The starting design was an antibody Fv set against an N-acetyltransferase domain-containing protein, with its heavy-chain loops and part of the light chain gathered around an N-terminal loop and neighbouring strands of the target. Structures and outcomes alike were computed, not measured, with each effect inferred by comparing predicted interfaces.

Target: MSTIKDNELLRQFETTTDNGLLTIEYAVQERKIFLTKLCAVENEAQENVDDFIKNVLEIAQEKKYKVVPTNTKIVSFFRKNKSYKDLLPPGIKI

Starting design: VH: EVQLVESGGGVVQPGGSLRLSCVASGFTFSDPNMNWVRQAPGKGLEWVAFVSRSGSQKYYAESVRGRFTISRDDSKNTVFLQMDSLRPEDTAIYYCAKLADFTGLTPGANVLEHWGQGTLVTVSS VL: QSALTQPASVSGSPGQSITISCTGTSSDVGGLKKVSWYRQHPGEAPKAIIFDVSKRPSGISNRFSGSKFGNTASLTISGLQAEDEADYYCAAHTRDYTLLFGGGTKVTVL

Predicted structure:
């Protein structure tokens, strides 16, 4: 998995694996980052997707954003990895 | 009441310089990416330049690369376009435009949602 | 080389429907996945009327609808009214980090 690029023009985080391109689209409002669409090639490994989500959440934390996940795979990641739930805005329950 | 107000247009000779300003109000200025779009008299729209919300990513149309510089000053709620080495084909109305992350409550939009009134730049001898 | 091709003009009578096409001419436009449409009345700044192919910003009449098929996006104006007389532009982002506008279509209401 390559270094994660923040493509601010397309508003997406990007990385490349041996299988292809992974992206998470986002929108920003009031120090919240909404993670909206995750795109991966069909044969992409779940561990690569999980690693990508983890690294994107760490970038958001470093930038001091609260994270609003609207994509079901990212919501599932939060459910499986409760240590990241502090990134959610107050009042968001998953 | 989102407002974008451009200023700094005028008449300049070929090879001259101008700096355009776009003062914004009615939204959190640090949230959106910002753009300049121009329109020559009687012609269509042409995108000119982009600056990201962080100010760290800047992109230019090939027609202006190396001559124009976009910047933003979030403390003044202002976007700038420094135009150097101006040519007659740069004659246009220059619009400042806010790239929406949201339209209403819908995230993920990628649309120039709000535009200023434009400022006229005329490059002529 | 990237281009978005629109007809130069389209006309219709009040109450009818018209459709404006926007065709990408290279793979750089990516099948118009996030095309947007702008209306410009004479002497005014452009106003967004469609984004993400088919979605309307708040305050835009449902008489405006958008679609795409392959490399062609379409804007349809139903129930044509005099105030719809304007220039209309499609736009899309390219893979080379640029925003590309179509050449514009003048709509005339007869």
């Amino acid at each position: 998995m390559s270094t994660i690029k923040d493509n601010e023009l397309l508003r997406q985080f990007e990385t490349t694996t041996d299988n292809g391109l992974l992206t998470i689209e986002y929108a920003v409002q009031e120090r919240k980052i909404f993670l909206t669409k995750l795109c991966a090639v069909e044969n992409e490994a779940q561990e690569n997707v999980d690693d990508f989500i983890k690294n994107v959440l760490e970038i958001a934390q470093e930038k001091k954003y609260k994270v609003v996940p609207t994509n079901t795979k990212i919501v599932s990641f939060f459910r499986k990895n409760k240590s990241y739930k502090d990134l959610l805005p107050p009042g968001i329950k998953i | 009441e989102v407002q974008l107000v451009e200023s700094g247009g005028g008449v300049v000779q070929p090879g001259g310089s101008l700096r355009l300003s776009c003062v914004a109000s009615g939204f959190t200025f640090s949230d959106p990416n910002m753009n300049w779009v121009r329109q020559a008299p009687g012609k269509g729209l042409e995108w000119v330049a982009f600056v990201s919300r962080s100010g760290s990513q800047k992109y230019y149309a090939e027609s202006v690369r190396g001559r124009f510089t976009i910047s933003r000053d979030d403390s003044k709620n202002t976007v700038f376009l420094q135009m150097d080495s101006l040519r007659p084909e740069d004659t246009a109305i220059y619009y400042c435009a806010k790239l929406a992350d949201f339209t209403g409550l819908t995230p993920g939009a990628n649309v120039l949602e709000h535009w200023g009134q434009g400022t006229l730049v005329t490059v002529s001898s | 080389q990237s281009a978005l091709t629109q007809p130069a003009s389209v006309s219709g009578s009040p109450g009818q429907s018209i459709t404006i096409s926007c065709t990408g001419t290279s793979s750089d436009v990516g099948g118009l996945k996030k095309v947007s449409w702008y209306r410009q009345h004479p002497g005014e700044a452009p106003k967004a009327i469609i984004f993400d192919v088919s979605k309307r910003p708040s305050g835009i009449s449902n008489r405006f609808s958008g679609s795409k098929f392959g490399n062609t996006a379409s804007l349809t104006i139903s129930g044509l009214q005099a105030e719809d007389e304007a220039d209309y532009y499609c736009a899309a982002h390219t893979r080379d980090y640029t925003l590309l506008f179509g050449g514009g279509t003048k709509v005339t209401v007869l």

Binder residues carry H: (heavy) or L: (light), target residues have no prefix, and numbering is sequential along each chain. CDR-H2 surrounded Glu8 with hydrogen bond donors, while H:Phe50, H:Tyr59, L:His93 and L:Tyr97 enclosed Leu9. CDR-H3 held Arg11 through backbone hydrogen bonds and a salt bridge from H:Asp101, and lay across Ala27, Gln29 and Phe34. Each mutant was made from the running best and compared with it.

## Mutant 1

H:p.Asp31Ser/H:p.Asn33Val/L:p.Tyr97Trp was expected to be a weaker binder. H:Asp31 and H:Asn33, in CDR-H1, had hydrogen-bonded to the backbones of Glu30 and Glu8, and L:Tyr97 to Lys5. Valine has no polar side chain and tryptophan lacks the hydroxyl, but without a reliable model of the complex, no single mutation could be blamed.

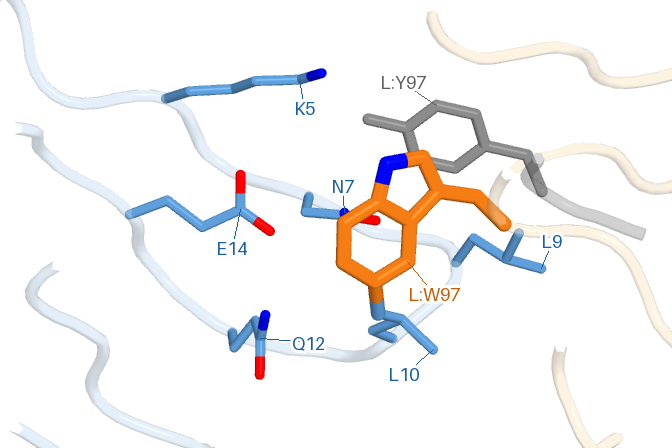
L:p.Tyr97Trp near Lys5, Asn7 and Leu9, with the old side chain gray, the new one orange and target residues blue. Each close-up shows one of several predicted models, with close polar atoms joined by dashes; the text goes by what most predictions agree on, which may be fewer bonds.

## Mutant 2

L:p.His93Phe, in CDR-L3, was predicted to stabilize the complex and became the running best. Both rings rested against Leu9 and Leu10, but the nonpolar phenyl ring probably suited these leucines better than an imidazole did. The gain came despite a lost hydrogen bond between H:Ser54 and Glu8.

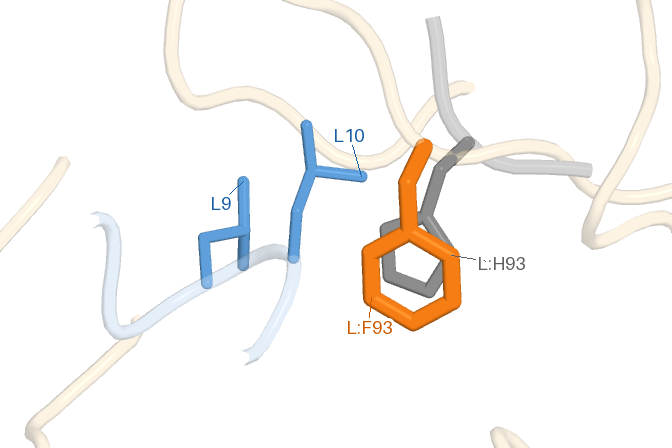
L:p.His93Phe beside Leu9 and Leu10.

## Mutant 3

With H:p.Phe102Tyr, the design was expected to bind more weakly. The CDR-H3 phenylalanine had covered Ala27, Gln29 and Phe34. The mutant could not be placed with confidence, though an added hydroxyl may be unwelcome on this largely nonpolar patch.

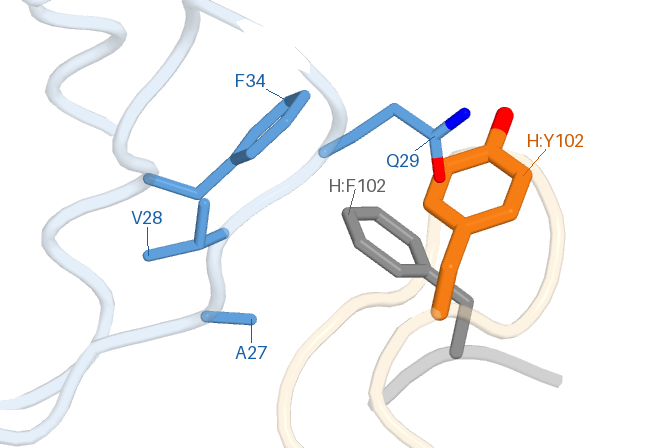
H:p.Phe102Tyr with Ala27, Gln29 and Phe34.

## Mutant 4

H:p.Asp31Glu/H:p.Gly108Asp/L:p.Phe93Tyr was predicted to destabilize the complex greatly. It lengthened an acid already near Glu30, added another where glycine had grazed Ala27, and brought a hydroxyl to the ring beside Leu9 and Leu10. Any of these could have been costly, and the binding geometry was too uncertain to tell.

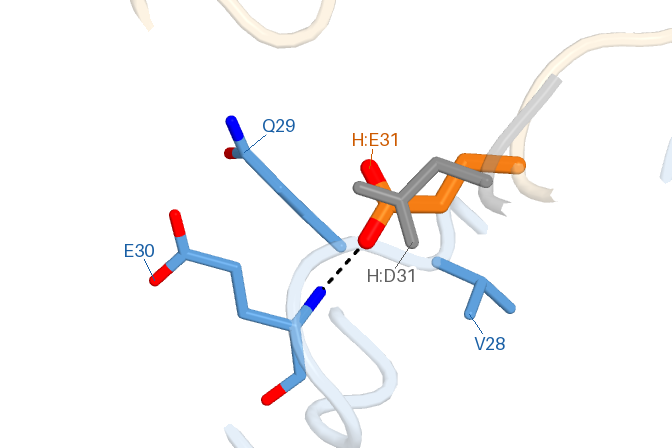
H:p.Asp31Glu near Gln29 and Glu30.

## Mutant 5

H:p.Pro32Ser/H:p.Ser54Thr was expected to be a stronger binder and was carried forward. Neither new residue touched the target consistently, although H:Ser54 had brushed Glu8. Elsewhere, H:Tyr59 gained a hydrogen bond to the Glu8 backbone and L:Arg95 settled against Leu21, while H:Ser52 and H:Gln57 lost bonds to Glu8 and H:Asp101 stopped packing against Arg11. The benefit was probably indirect, perhaps from a shift in the loops.

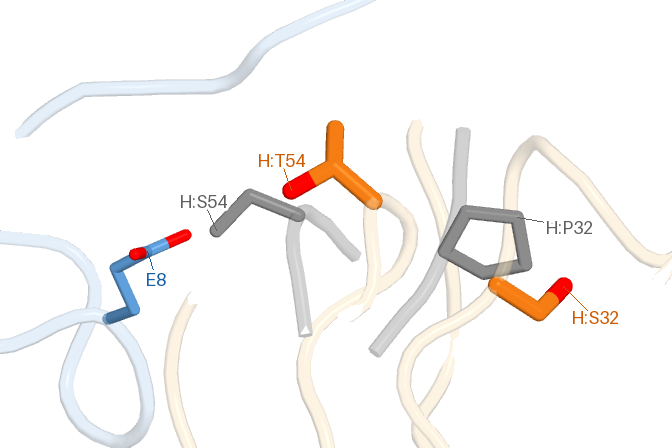
H:p.Ser54Thr and H:p.Pro32Ser, shown with Glu8.

## Mutant 6

H:p.Phe102Tyr, made in the new background, was again predicted to destabilize the complex. This time tyrosine could be seen covering Ala27, Gln29 and Phe34 just as phenylalanine had. The contacts did not explain the loss, but the cost of shielding a hydroxyl from water would fit both results.

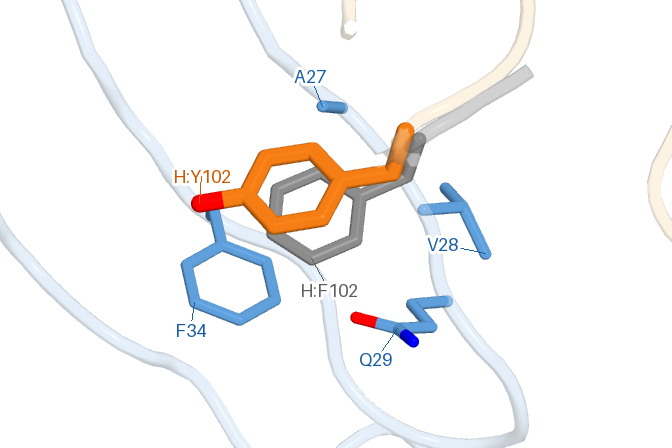
H:p.Phe102Tyr against Ala27, Gln29 and Phe34.

## Mutant 7

The reversion L:p.Phe93His was expected to be a much weaker binder. Histidine touched both Leu9 and Leu10, where phenylalanine now touched only Leu9. Several earlier hydrogen bonds returned, while the H:Tyr59 bond to Glu8 and the packing of L:Arg95 on Leu21 disappeared. The ring's nonpolar character seemed to matter more than its reach.

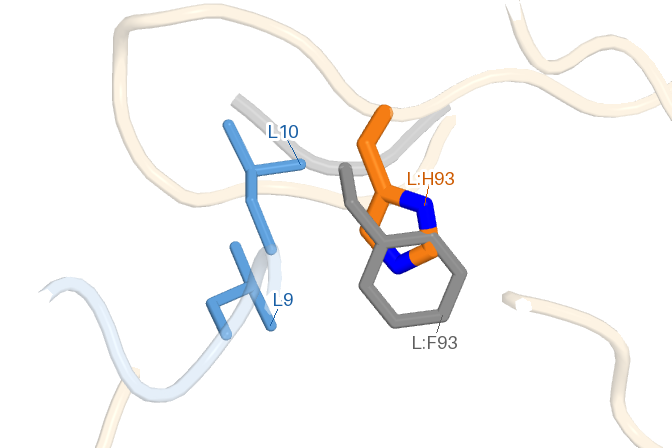
L:p.Phe93His next to Leu9 and Leu10.

## Mutant 8

A large destabilization was predicted for L:p.Arg95Ser. This CDR-L3 arginine had lain along Glu14 and Leu21 and formed a salt bridge with Glu14. Serine offers neither the length nor the charge, which may explain why no dependable arrangement of the complex emerged.

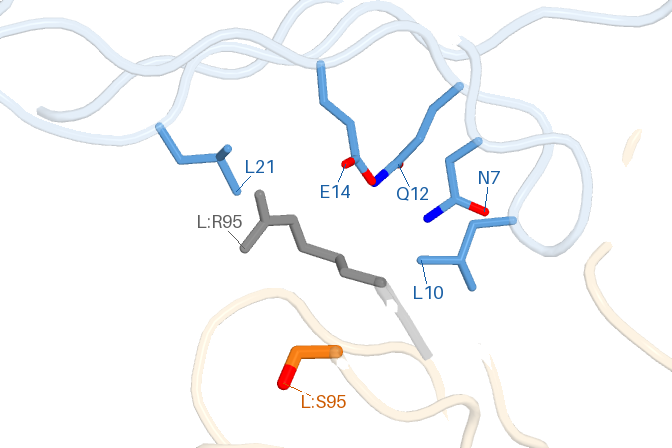
L:p.Arg95Ser near Glu14 and Leu21.

## Mutant 9

H:p.Tyr59Arg/H:p.Ala109Tyr was expected to bind far more weakly. H:Tyr59 had packed against Leu9 and bonded to the Glu8 backbone, and the H:Ala109 backbone had bonded to Arg11. Charge beside Leu9 or bulk near Arg11 could each have done harm, but the mutant's position on the target was unresolved.

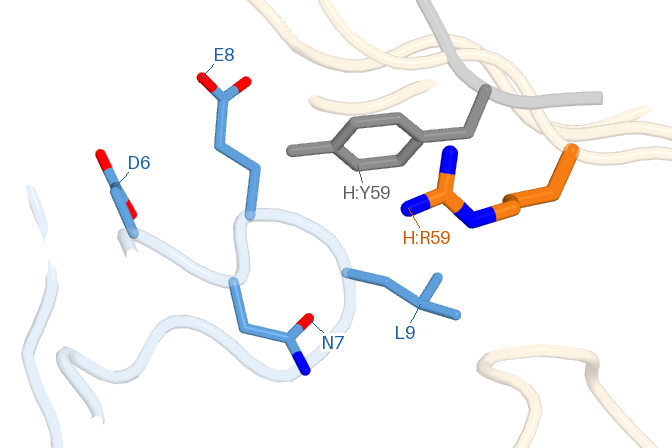
H:p.Tyr59Arg with Glu8 and Leu9.

## Mutant 10

L:p.Thr98Lys was predicted to destabilize the complex. Threonine and lysine alike only skimmed Leu9 from CDR-L3, so direct contacts explained little. The hydrogen bond to the Glu8 backbone passed from H:Tyr59 to H:Gln57, hinting at a wider rearrangement.

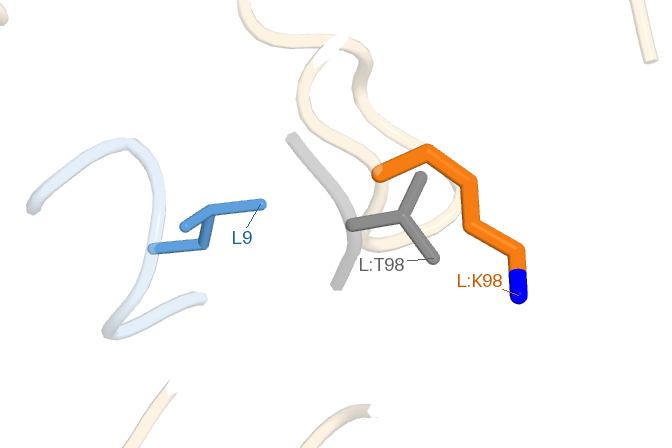
L:p.Thr98Lys near Leu9.

## Mutant 11

A much weaker binder was expected from H:p.Tyr59Phe/L:p.Phe93Trp/L:p.Asp96Asn. H:Phe59 still packed against Leu9 but had no hydroxyl for the Glu8 backbone. The larger L:Trp93 reached both leucines, and L:96 made no lasting contact before or after. New bonds from CDR-H2 to Glu8 did not rescue the design, and L:Arg95 left Leu21. The mutations' separate effects were unknown.

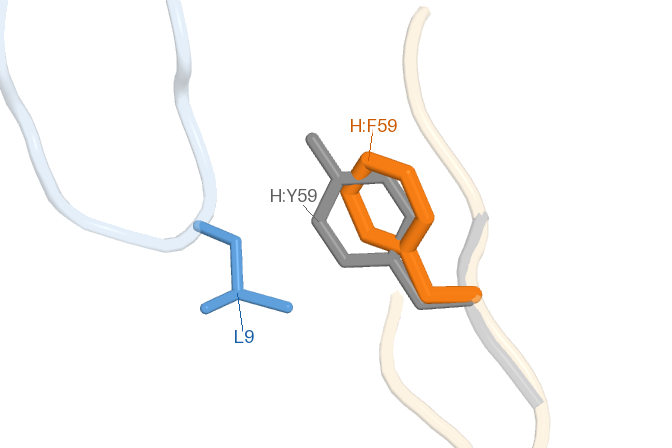
H:p.Tyr59Phe beside Leu9, with the old binder laid onto the new pose.

## Mutant 12

H:p.Arg53Asn, in CDR-H2, was predicted to stabilize the complex and became the running best. Arginine had packed against Val28 and hydrogen-bonded to Tyr65, but sat close to the like charge of Arg31. Asparagine only brushed Glu8, Val28 and Tyr65. Relief of repulsion plausibly outweighed the lost contacts.

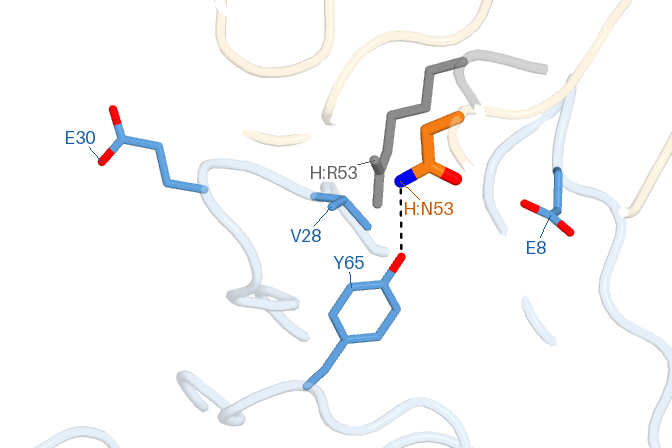
H:p.Arg53Asn among Glu8, Val28 and Tyr65.

## Mutant 13

H:p.Asp31Ser/H:p.Asn53Lys was expected to be a far weaker binder. Serine gave up the aspartate's packing against Gln29 and Glu30 and its bond to the Glu30 backbone. Lysine restored a positive charge at H:53 while touching the target as lightly as asparagine had. Backbone contacts with Asn7 and Leu9 were also lost. Either mutation could have been responsible.

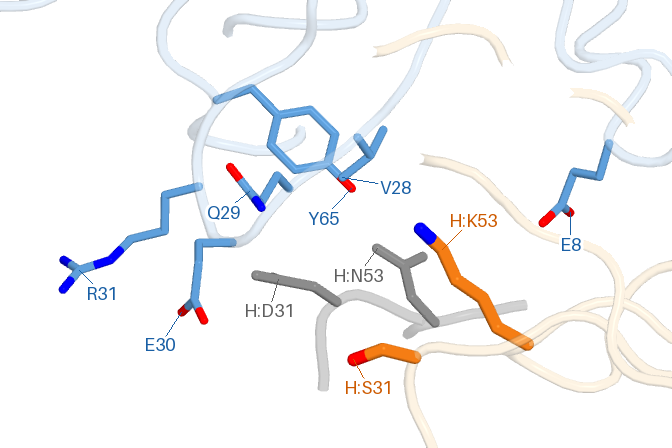
H:p.Asn53Lys and H:p.Asp31Ser with Gln29, Glu30, Arg31 and Tyr65.

## Mutant 14

H:p.Thr54Tyr/H:p.Leu99Gln/L:p.Lys34Tyr was expected to be a stronger binder and was carried forward. Where threonine had grazed Tyr65, H:Tyr54 packed against Val28, Arg31 and Tyr65 and bonded to the Arg31 backbone. In CDR-H3, H:Gln99 exchanged leucine's packing on Arg11 for a bond to the Leu9 backbone, while H:Asn110 lost its bonds to Leu9 and Leu10. In CDR-L1, L:Tyr34 kept lysine's contact with Leu10 and replaced its Glu25 salt bridge with hydrogen bonds to Gln12 and Glu25. Both tyrosines thus combined packing with polar contact, though none of the mutations was tested alone.

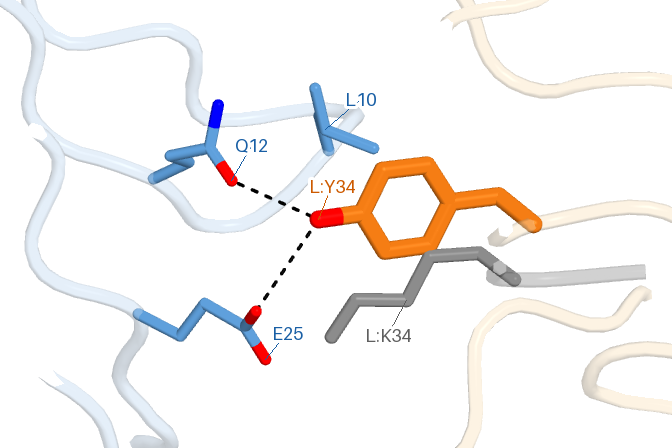
L:p.Lys34Tyr with Leu10, Gln12 and Glu25.

## Mutant 15

L:p.Leu99Tyr was predicted to be strongly destabilizing. Like leucine, the CDR-L3 tyrosine hardly reached Leu9. Hydrogen bonds from H:Asn53 to Tyr65 and from L:Tyr34 to Gln12 were lost, so the larger ring may have disturbed the neighbouring loops.

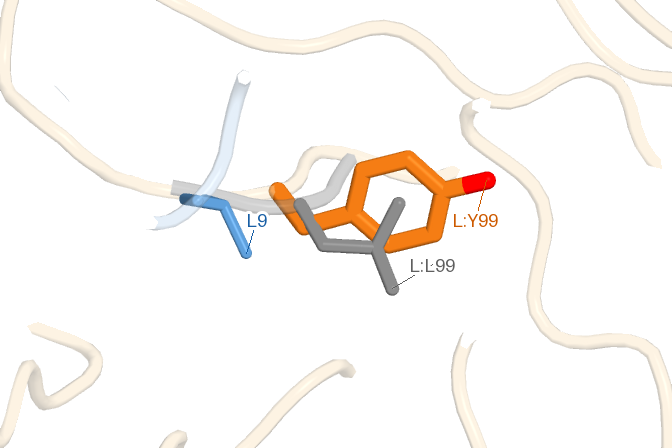
L:p.Leu99Tyr near Leu9.

## Mutant 16

With L:p.Phe93Lys, a much weaker binder was expected. A flexible, charged side chain replaced the ring that had rested on Leu9, and no convincing complex was modelled. Burying a charge against leucine was the likely penalty.

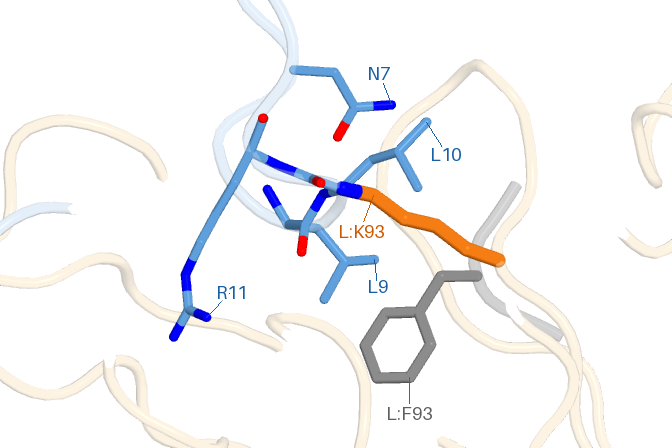
L:p.Phe93Lys near Leu9 and Leu10, with the mutant laid onto the earlier design's pose.

## Mutant 17

L:p.Phe93Leu was also predicted to destabilize the complex severely, and its binding geometry was uncertain. Leucine is nonpolar, so hydrophobicity alone appeared insufficient beside Leu9. Together with the histidine and lysine results, this suggested a need for a flat ring that was also nonpolar.

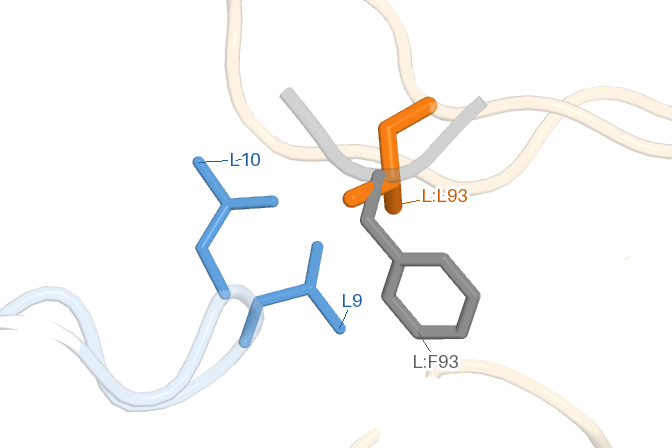
L:p.Phe93Leu beside Leu9 and Leu10.

## Mutant 18

H:p.Asn110Arg/L:p.Phe93Leu was expected to bind far more weakly and could not be reliably positioned. H:Asn110 had only grazed Leu9 and Leu10 from CDR-H3. Since L:Leu93 had fared badly alone, the result showed only that arginine did not make up for the missing ring.

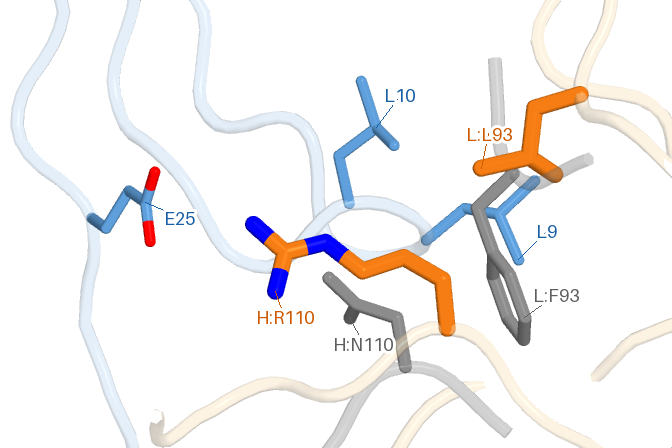
H:p.Asn110Arg and L:p.Phe93Leu with Leu9, Leu10 and Glu25.

## The final design

Mutant 14 was the overall best, with a confidently modelled interface, and was expected to be a much stronger binder than the start. It carried H:p.Pro32Ser/H:p.Arg53Asn/H:p.Ser54Tyr/H:p.Leu99Gln/L:p.Lys34Tyr/L:p.His93Phe.

Final design: VH: EVQLVESGGGVVQPGGSLRLSCVASGFTFSDSNMNWVRQAPGKGLEWVAFVSNYGSQKYYAESVRGRFTISRDDSKNTVFLQMDSLRPEDTAIYYCAKQADFTGLTPGANVLEHWGQGTLVTVSS VL: QSALTQPASVSGSPGQSITISCTGTSSDVGGLKYVSWYRQHPGEAPKAIIFDVSKRPSGISNRFSGSKFGNTASLTISGLQAEDEADYYCAAFTRDYTLLFGGGTKVTVL

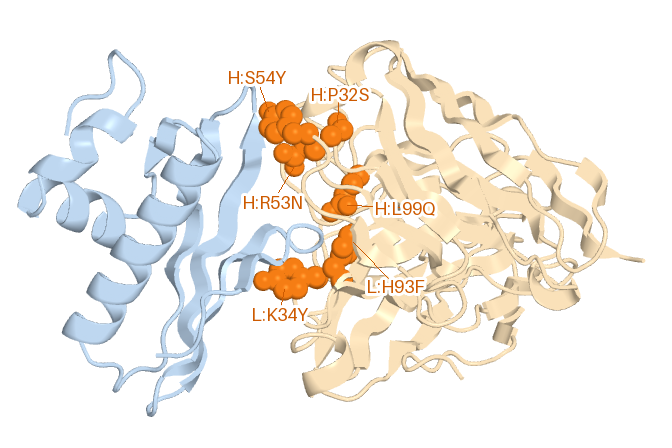
The whole final complex, with the target pale blue, the binder pale orange and side chains that differ from the start as orange spheres.

## What the target wanted

The predictions favored an aromatic enclosure for Leu9, built from H:Phe50, H:Tyr59 and L:Phe93, beside polar groups for Glu8 from H:Asn33, H:Ser52 and H:Ser56. Single mutations supported phenylalanine at L:93, phenylalanine over tyrosine at H:102 against Ala27, Gln29 and Phe34, a long basic side chain at L:95 for Glu14 and Leu21, and neutral asparagine over arginine at H:53 near Arg31.

Less direct evidence favored tyrosines at H:54, against Val28, Arg31 and Tyr65, and at L:34, against Leu10, Gln12 and Glu25, along with glutamine at H:99. The best model also kept H:Asp31 on the Glu30 backbone and the CDR-H3 backbone on Arg11.

The predictions disfavored histidine, lysine or leucine at L:93, positive charge at H:53, and lysine at L:98 or tyrosine at L:99, where larger side chains added no direct contact.